Side-chain changes in an antibody against a bacterial FeS cluster biogenesis protein

The starting design is an antibody Fv that settles into no reliable position on its target, a bacterial FeS cluster biogenesis domain-containing protein. All structures here are computed, and binding effects are predicted from them rather than measured.

Target: MISFSERAVEKVREYAGQMPEAAGKELRLFIEGVGCGGFSYGFTFDEERDGDTVVESGGLKVLVDAQSAPHLTGATVDFIEDGRGSGFTVDNPNVPDLPESGGCSGCSCG

Starting design: VH: QVQLVQSGAEVKKPGASVKVSCKGSGYTFVDYYYHWVRQAPGQRLEWIGEISPAAFTKYYNQKFKGRVTLTVDISASTAYMELSSLRSEDTAVYYCARRSVFYSRYNYSEVWGQGTLVTVSS VL: DVVMTQSPLSLPVTPGEPASISCRSSQSLDKYSEISNLNWYLQKPGQSPQLLIYGISNRASGVPDRFSGSGSGTDFTLKISRVEAEDVGVYYCMQKFYFPPTFGQGTKVEIK

A model of the two together, with the target as the first chain:
């Protein structure tokens, strides 16, 4: 099960209200790639597709594609905001099953 | 109008450091991520690193192995890239770019600076 | 690192004719997501790179519909249905699925 914090839900709705292309669409969470310390994540507003997993959290309907869904079980999404900036974060217990050559061997996580 | 304006060309000797600035204007600086790419003469583009404006995430290409430092100054709406222990093969045009934080199938955008030539010669 | 290989490296074209550029990745770019981070950039003479296509097939704002992208797995293609004189420059593919992001060698498109 994927869960969104109250703050994350509020921010998704705030962004959806500011984006005309979000009208009539749902938030899609997906794995954008393999980064330092595991997966990297993307968010978009999209229509439901065949094979999607639909997750409800805090009244928010979230779409996850069939390839991403097994790798997001138990993940939590939050929104962090401080005086330097803001952004969504994903705390995910799942890790990529990549060989060393395909992993984040070349990054420096700050 | 949205702009990224980079600092001017630099000539450096091997072993020195260079710090390139990238000032954003016409938008809210903290709403975007900033990444850096370089292009040596006649060579392909090479990705250097990325920084969020809150600086809670930074990513560096291991190829530069501790020689690159990315920073931001939010009050100045400016991103910086510092490359140390310069070598002649670091001669390149260095670009900054901002990208959307929120990936949209309909609304993803990138804006690029004009580039900064860094020449490393003895 | 994922190696991106473009073909051809030089592409002389006649205005009005179609053009096609191939980009092949050393690893599949769709293992963990149906949404692949494969982008195309154009660097016109004397200019910074500009985004043309993102996510394989999505045109960036202001990009004419004569540009289209397609592909999956390891094989990707940029097509220009009718080349215009303003389309000259170097075209790059880039993957951002496996860290670090990597670019192809570039394909120089020029008028015959």
């Amino acid at each position: 099960m994927i869960s969104f914090s109250e703050r994350a839900v509020e921010k998704v709705r705030e962004y959806a209200g500011q984006m005309p292309e979000a009208a009539g669409k749902e938030l899609r969470l997906f794995i954008e790639g393999v980064g330092c310390g595991g997966f990297s994540y993307g968010f978009t507003f999209d229509e439901e597709r065949d094979g999607d997993t639909v997750v409800e959290s805090g009244g928010l309907k979230v779409l996850v594609d069939a390839q991403s869904a097994p790798h997001l079980t138990g993940a939590t999404v939050d929104f962090i905001e401080d005086g330097r900036g803001s952004g969504f974060t994903v705390d995910n217990p799942n890790v990529p099953d990549l060989p060393e050559s395909g992993g984040c061997s070349g990054c420096s996580c700050g | 109008q949205v702009q990224l304006v980079q600092s001017g060309a630099e000539v450096k000797k091997p072993g020195a450091s260079v710090k390139v600035s990238c000032k954003g204007s016409g938008y809210t600086f903290v709403d975007y991520y900033y990444h850096w790419v370089r292009q040596a003469p006649g060579q392909r583009l090479e990705w250097i690193g990325e920084i969020s404006p809150a600086a809670f995430t930074k990513y560096y290409n291991q190829k530069f192995k501790g020689r690159v430092t990315l920073t931001v100054d939010i009050s100045a709406s400016t991103a910086y890239m510092e490359l140390s222990s310069l070598r002649s093969e670091d001669t390149a045009v260095y670009y900054c770019a901002r990208r959307s934080v929120f990936y949209s199938r309909y609304n993803y955008s990138e804006v690029w600076g004009q580039g900064t030539l860094v020449t490393v010669s003895s | 690192d994922v190696v991106m290989t473009q073909s051809p490296l030089s592409l002389p074209v006649t205005p009005g004719e179609p053009a096609s550029i191939s980009c092949r990745s050393s690893q599949s770019l769709d293992k963990y997501s149906e949404i692949s981070n494969l982008n195309w950039y154009l660097q016109k003479p004397g200019q910074s790179p500009q985004l043309l296509i993102y996510g394989i097939s999505n045109r960036a704002s202001g990009v004419p519909d004569r540009f289209s992208g397609s592909g999956s797995g390891t094989d990707f293609t940029l097509k220009i249905s009718r080349v215009e004189a303003e389309d000259v420059g170097v075209y790059y593919c880039m993957q951002k699925f496996y860290f670090p992001p990597t670019f192809g060698q570039g394909t120089k498109v020029e008028i015959k």

H: and L: mark the antibody's heavy and light chains, each numbered sequentially; residues without a prefix are the target's. Each mutant is made from and compared with the reference, the best design so far.

The first mutant has lysine in place of both H:Ala54 (CDR-H2) and H:Phe102 (CDR-H3), and arginine in place of L:Tyr32 (CDR-L1). Under these mutations, predicted binding is worse. Neither design docks convincingly, so contacts cannot tell us why.

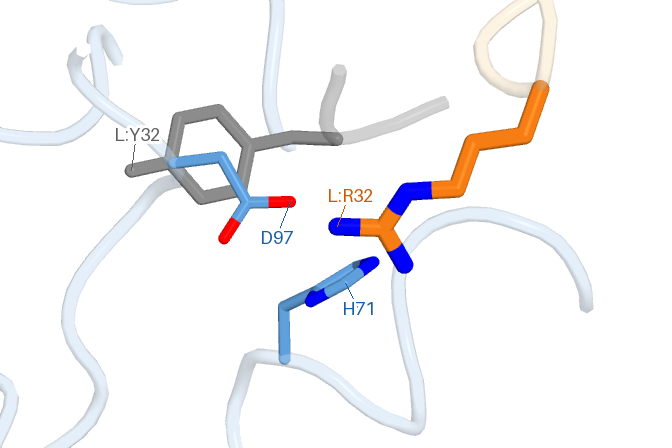
Arginine (orange) in place of L:Tyr32 (gray), with target residues His71 and Asp97 (blue) and the old binder overlaid on the new pose. Here and below, any dashes link polar atoms that lie close in one sampled model; some don't hold up in repeat predictions, and the text doesn't count them.

Next come alanine in place of H:Ser104 (CDR-H3), asparagine in place of L:Tyr32 and aspartate in place of L:Tyr98 (CDR-L3). When these are introduced, the modelled complex is weaker. Two aromatic rings are gone, but the pose is too uncertain to blame either.

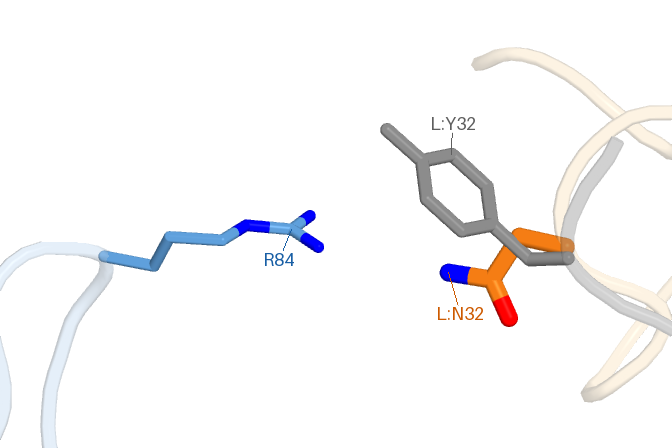
Asparagine in place of L:Tyr32, with Arg84, the old binder overlaid on the new pose.

Take tyrosine in place of H:Val30 (CDR-H1) and leucine in place of L:Lys31 (CDR-L1). Our model estimates that the pair leaves binding about the same, and the placement remains unresolved.

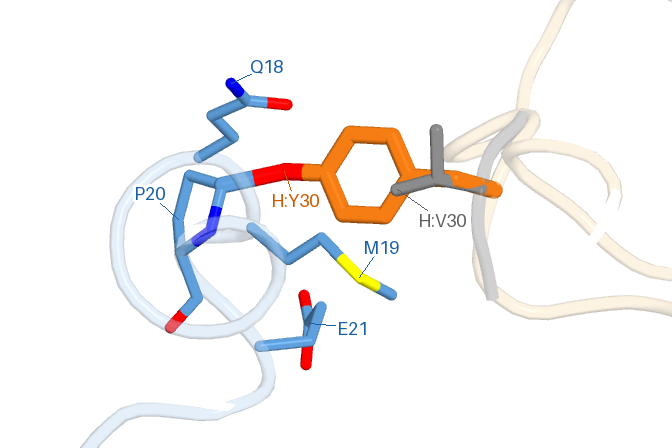
Tyrosine in place of H:Val30, with Gln18 through Glu21, the old binder overlaid on the new pose.

Another mutant has valine in place of H:Phe102, aspartate in place of L:Tyr32 and tyrosine in place of L:Asn37 (CDR-L1). The prediction flags it as probably looser than the reference, again with no dependable interface to inspect.

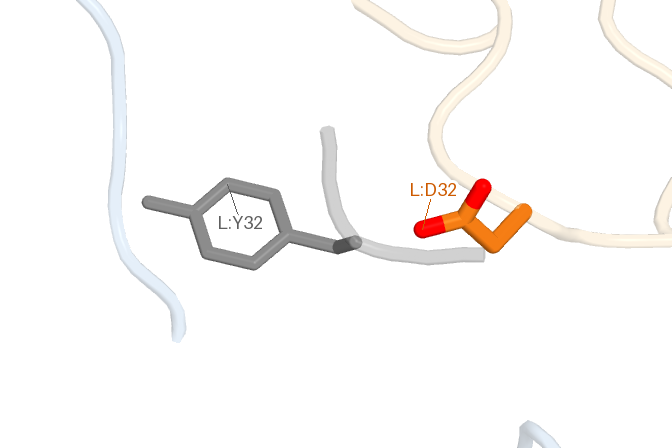
Aspartate in place of L:Tyr32, the old binder overlaid on the new pose.

Now consider histidine in place of both H:Lys58 (CDR-H2) and L:Tyr32, with threonine in place of H:Ser104. This combination hardly moves predicted binding, and the docking stays ambiguous.

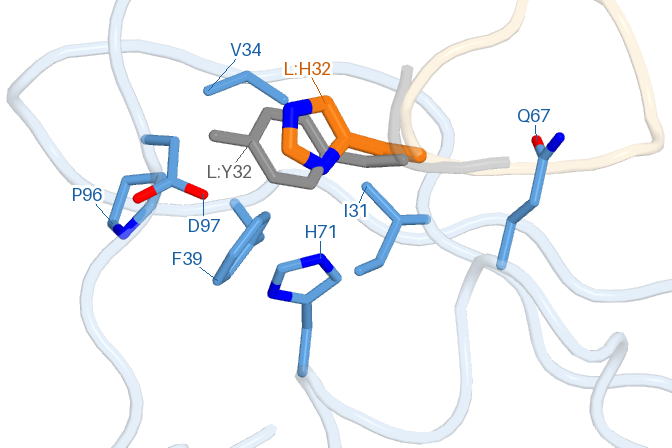
Histidine in place of L:Tyr32, with Val34, Phe39, His71 and Asp97.

Proline in place of H:Phe102 comes with leucine in place of L:Ile35 (CDR-L1). Under this pair, computed binding is essentially unaffected. No clear pose emerges, and the starting design remains the reference.

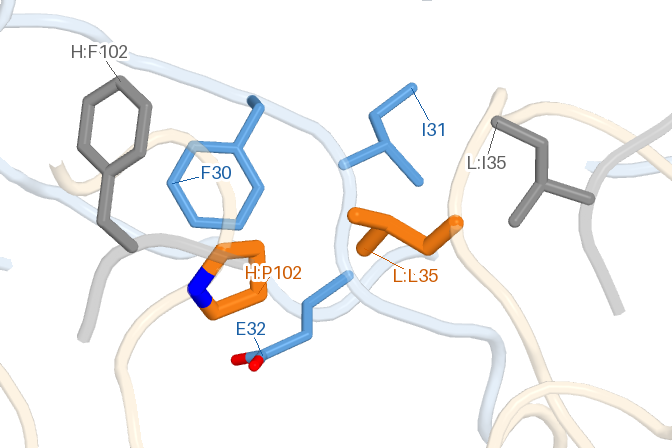
Proline in place of H:Phe102 and leucine in place of L:Ile35, with Phe30, Ile31 and Glu32, the old binder overlaid on the new pose.

The next mutant puts leucine in place of both H:Ala55 (CDR-H2) and L:Phe97 (CDR-L3), neither of which has assignable contacts. When these are introduced, the predicted complex is far tighter, and this becomes the reference. There is now a defined pose: H:Leu55 rests against Gly87, and L:Leu97 makes a main-chain hydrogen bond with the backbone of Val34. Added nonpolar surface may help seat CDR-H2, or removing the ring may let CDR-L3 approach; the two cannot be separated.

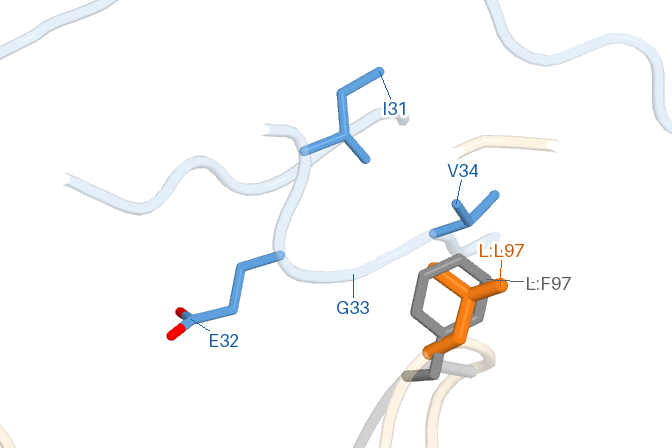
Leucine in place of L:Phe97, with Ile31, Glu32, Gly33 and Val34.

On that background comes leucine in place of H:Ala54, whose backbone hydrogen-bonds to that of Ser86. Our model estimates that this mutation alone greatly boosts binding, and it is carried forward. The leucine lies against Tyr15 and Phe88, and its backbone now pairs with Phe88. In CDR-H1, H:Asp31 gains packing and a hydrogen bond with Tyr15, and H:Tyr33 bonds to the Tyr41 backbone, while H:Leu55 leaves Gly87 and H:Gln62 leaves Gly106. Probably leucine reaches an aromatic patch, formed by a helix and a strand, that alanine is too short to cover, resetting the loop's register along the strand.

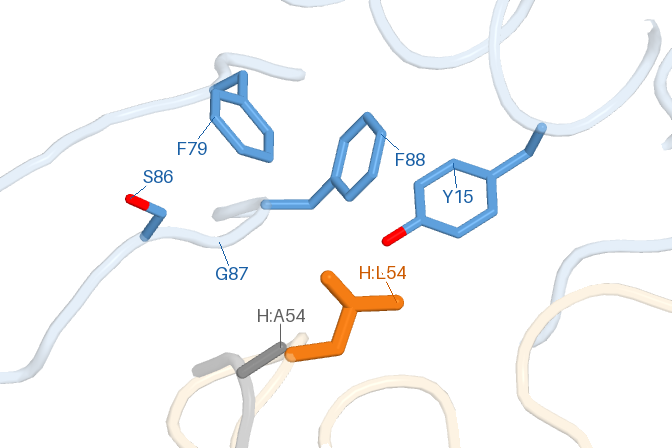
Leucine in place of H:Ala54, with Tyr15, Ser86 and Phe88, the old binder overlaid on the new pose.

Next are histidine in place of H:Leu55, tyrosine in place of H:Phe56 and phenylalanine in place of L:Ile35. In the reference, H:Leu55 touches Phe43, H:Phe56 spreads over Ile80, Thr89 and the stretch from Arg84 to Gly87, and L:Ile35 meets Arg28 and Phe30. The prediction flags this mutant as probably much looser. H:His55 sits at Gly85 and Ser86, bonding to the latter's backbone, H:Tyr56 keeps only Arg84, and L:Phe35 adds Asp65. The CDR-H1 links to Tyr15 and Tyr41 vanish. The more polar side chains seem to unseat CDR-H2, though no single mutation is isolated.

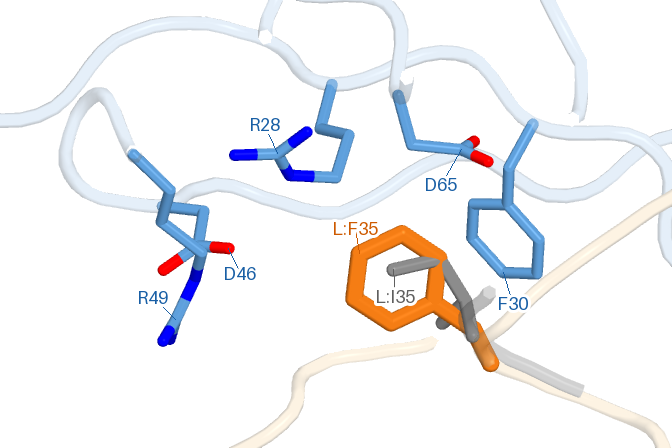
Phenylalanine in place of L:Ile35, with Arg28, Phe30 and Asp65.

Asparagine in place of H:Phe56 and tyrosine in place of L:Ile35 alter the same contacts around Ile80 and Phe30. This pair severely impairs predicted binding. H:Asn56 only grazes Gly85 and Ser86, and the same CDR-H1 links disappear. L:Tyr35 gains hydrogen bonds to Arg28, Asp46 and Arg49, H:Leu55 reaches Phe88 and H:Tyr103 reaches Phe30, but these do not compensate. The likely trouble is that a small amide cannot replace a broad nonpolar ring.

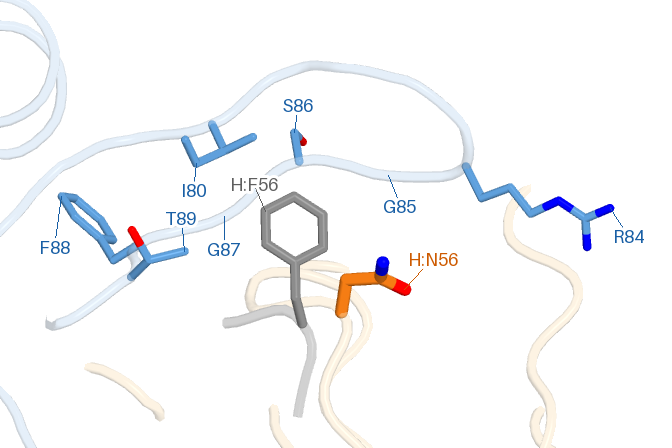
Asparagine in place of H:Phe56, with Ile80 and Arg84 through Thr89.

Then come histidine in place of H:Tyr33 and, in CDR-H3, proline in place of H:Ser100 and threonine in place of H:Ser104. H:Tyr33 hydrogen-bonds to Glu32 and the Tyr41 backbone, H:Ser100 has no persistent partner, and H:Ser104 touches Glu21 and bonds to Lys25. Under these mutations, predicted binding is better, and all three enter the reference. H:Thr104 lies against Glu21 and Ala22, H:His33 merely brushes Glu32, and H:Pro100 still lacks a partner. H:Arg105 loses its backbone bond with Phe45, and H:Asn107 its packing against Glu21. The contacts do not explain the gain; proline may stiffen the loop, but that is conjecture.

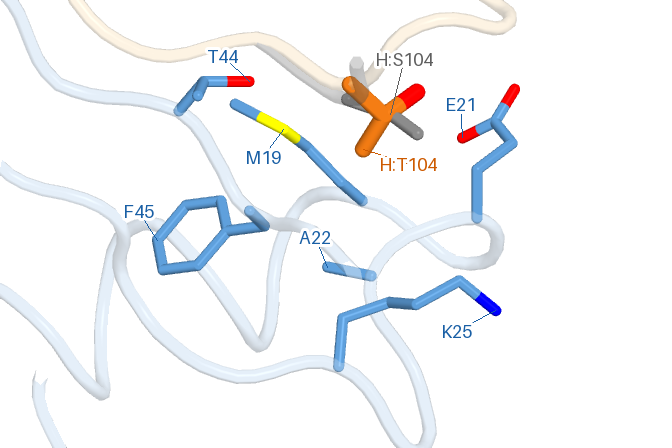
Threonine in place of H:Ser104, with Glu21, Ala22 and Lys25.

Glycine in place of L:Glu34 (CDR-L1) removes a side chain lying against Gln67 and the similarly charged Asp65. When it is introduced, the modelled complex is about as tight, so the reference stands. The backbone hydrogen bond to Asp65 survives and L:Ile35 now touches that residue, while L:Tyr32 gains Pro96 and loses its backbone pairing with Ser68. Relief of repulsion may offset the lost packing.

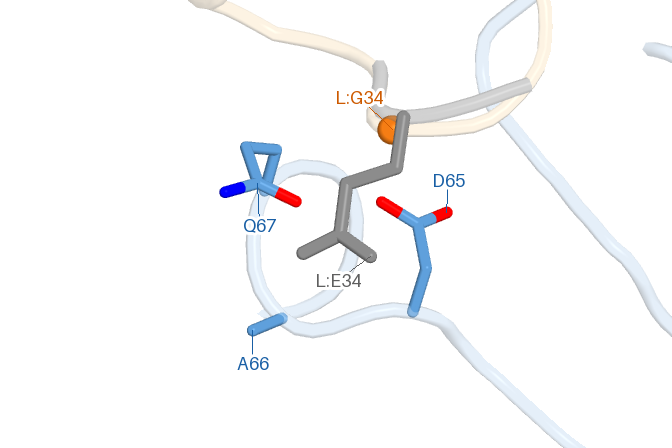
Glycine in place of L:Glu34, with Asp65, Ala66 and Gln67.

The same glycine is next combined with arginine in place of L:Lys31, which forms a salt bridge with Asp97. Our model estimates no real change in binding. Arginine keeps the bridge and adds a bond to the Asp97 backbone, while L:Tyr32 gains Leu98 but loses its bonds to Ser68. Either positive side chain apparently serves.

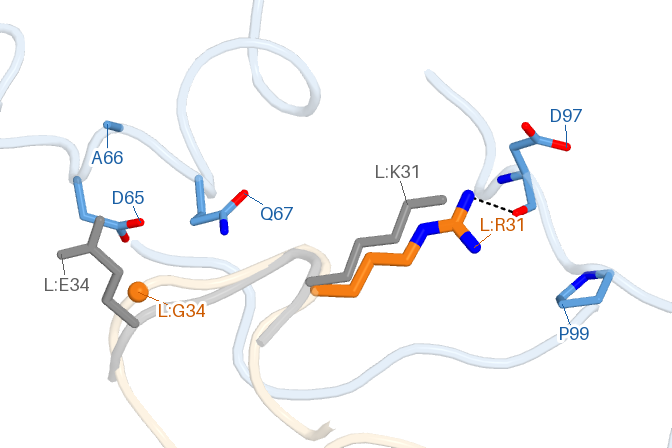
Glycine in place of L:Glu34 and arginine in place of L:Lys31, with Asp65, Gln67 and Asp97.

Leucine in place of L:Tyr98 replaces a ring resting on the target's Leu98. The prediction flags it as probably indistinguishable from the reference. The new side chain only skims Val34, and L:Phe99 loses its packing along Gly33 to Gly35, suggesting that this packing contributes little.

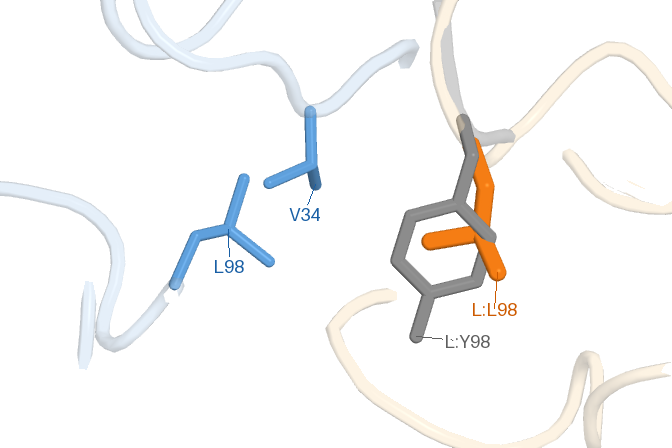
Leucine in place of L:Tyr98, with the target's Val34 and Leu98.

Now take methionine in place of L:Tyr32 and histidine in place of L:Ser36. The tyrosine contacts Val34, Phe39 and His71 and hydrogen-bonds with Ser68 and Asp97; the serine touches Phe30 and Glu32 and bonds to the latter's backbone. The pair scarcely moves predicted binding. Methionine retains Phe39 and His71, histidine retains Phe30, and those hydrogen bonds go. Covering the aromatic surface may matter more here than polar bonds that water can replace.

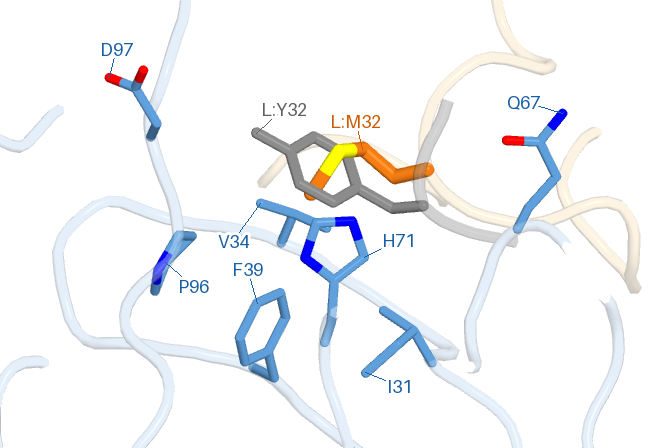
Methionine in place of L:Tyr32, with Val34, Phe39, His71 and Asp97.

Another mutant has glutamate in place of H:Tyr106 (CDR-H3), glutamine in place of L:Lys31 and tyrosine in place of L:Phe99. The old residues contact, respectively, Glu21, Asp97, and Gly33 to Gly35 plus Ser40. Under these mutations, computed binding is essentially unaffected. H:Glu106 forms a salt bridge with Lys25 as the bridge to Asp97 is lost, and L:Tyr99 bonds to Ser40 while keeping the backbone pairing with Val34. Gains and losses may cancel.

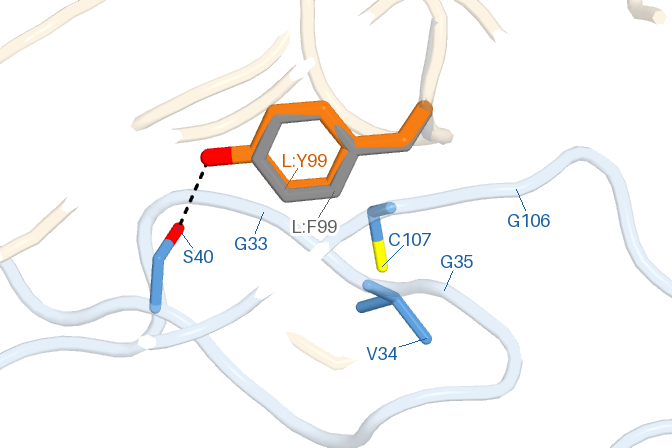
Tyrosine in place of L:Phe99, with Gly33, Val34, Ser40 and Cys107.

Consider glutamine in place of H:Asn107, arginine in place of L:Glu34 and tyrosine in place of L:Ile35. The asparagine brushes Met19 and Glu21, the glutamate adjoins Asp65 and Gln67, and the isoleucine meets Arg28 and Phe30. When these are introduced, the predicted complex is much the same in strength. H:Gln107 rests on Glu21, L:Arg34 touches Asp65 without a salt bridge, and L:Tyr35 bonds to Arg28 and Arg49. H:Tyr106 gains a bond to Glu47, while L:Tyr32 loses its backbone pairing with Ser68. Tolerance of L:Tyr35 here suggests that its earlier partner, H:Asn56, caused that mutant's large loss.

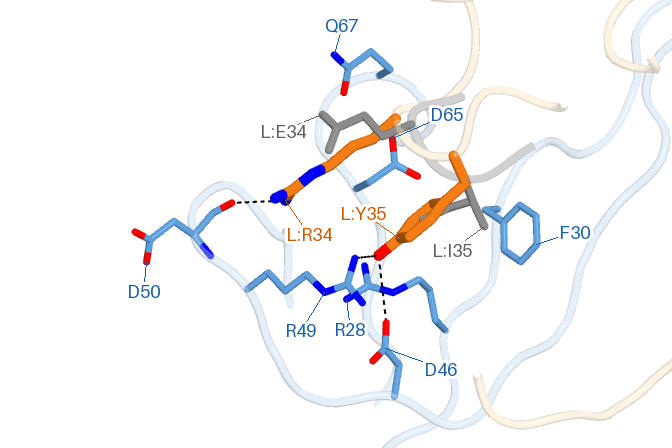
Tyrosine in place of L:Ile35 and arginine in place of L:Glu34, with Arg28, Phe30, Arg49 and Asp65.

The best design overall carries H:His33, H:Leu54, H:Leu55, H:Pro100, H:Thr104 and L:Leu97. It is predicted to bind far better than the start, through a confidently modelled interface.

Final design: VH: QVQLVQSGAEVKKPGASVKVSCKGSGYTFVDYHYHWVRQAPGQRLEWIGEISPLLFTKYYNQKFKGRVTLTVDISASTAYMELSSLRSEDTAVYYCARRPVFYTRYNYSEVWGQGTLVTVSS VL: DVVMTQSPLSLPVTPGEPASISCRSSQSLDKYSEISNLNWYLQKPGQSPQLLIYGISNRASGVPDRFSGSGSGTDFTLKISRVEAEDVGVYYCMQKLYFPPTFGQGTKVEIK

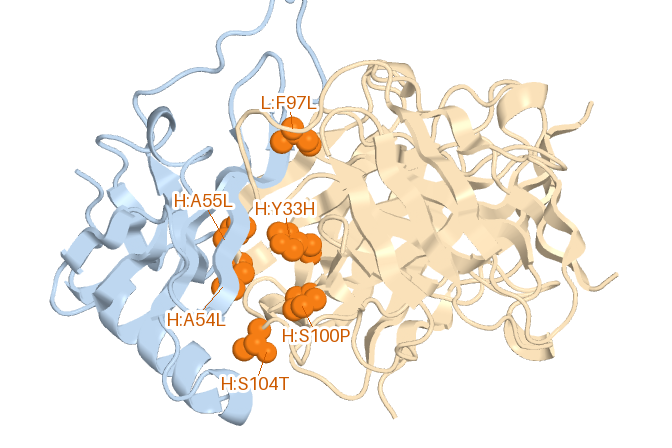
The final complex, with the target pale blue, the binder pale orange and side chains that differ from the start as orange spheres.

The predictions favor, above all, a hydrophobic CDR-H2: leucine at H:54 against Tyr15 and Phe88, leucine at H:55 against Phe43, and phenylalanine at H:56 across Ile80 and Arg84 to Gly87. Only H:Leu54 is shown to help on its own. They also favor H:His33, H:Pro100 and H:Thr104 as a set. H:Phe102 lies among Val12, Tyr15, Leu27, Phe43, Phe45 and Phe88, a setting that suits an aromatic ring, although it is varied only before a pose emerges.

On the light chain, the favored arrangement pairs the backbones of L:Leu97 and L:Phe99 with Val34 and lays a sizeable uncharged side chain at L:32 over Phe39 and His71. Much of CDR-L1 tolerates change, and mutants adding hydrogen bonds or removing a like charge there bring no predicted gain. The changes to avoid are those that make H:55 and H:56 more polar or strip the ring from H:56, even when new hydrogen bonds appear elsewhere.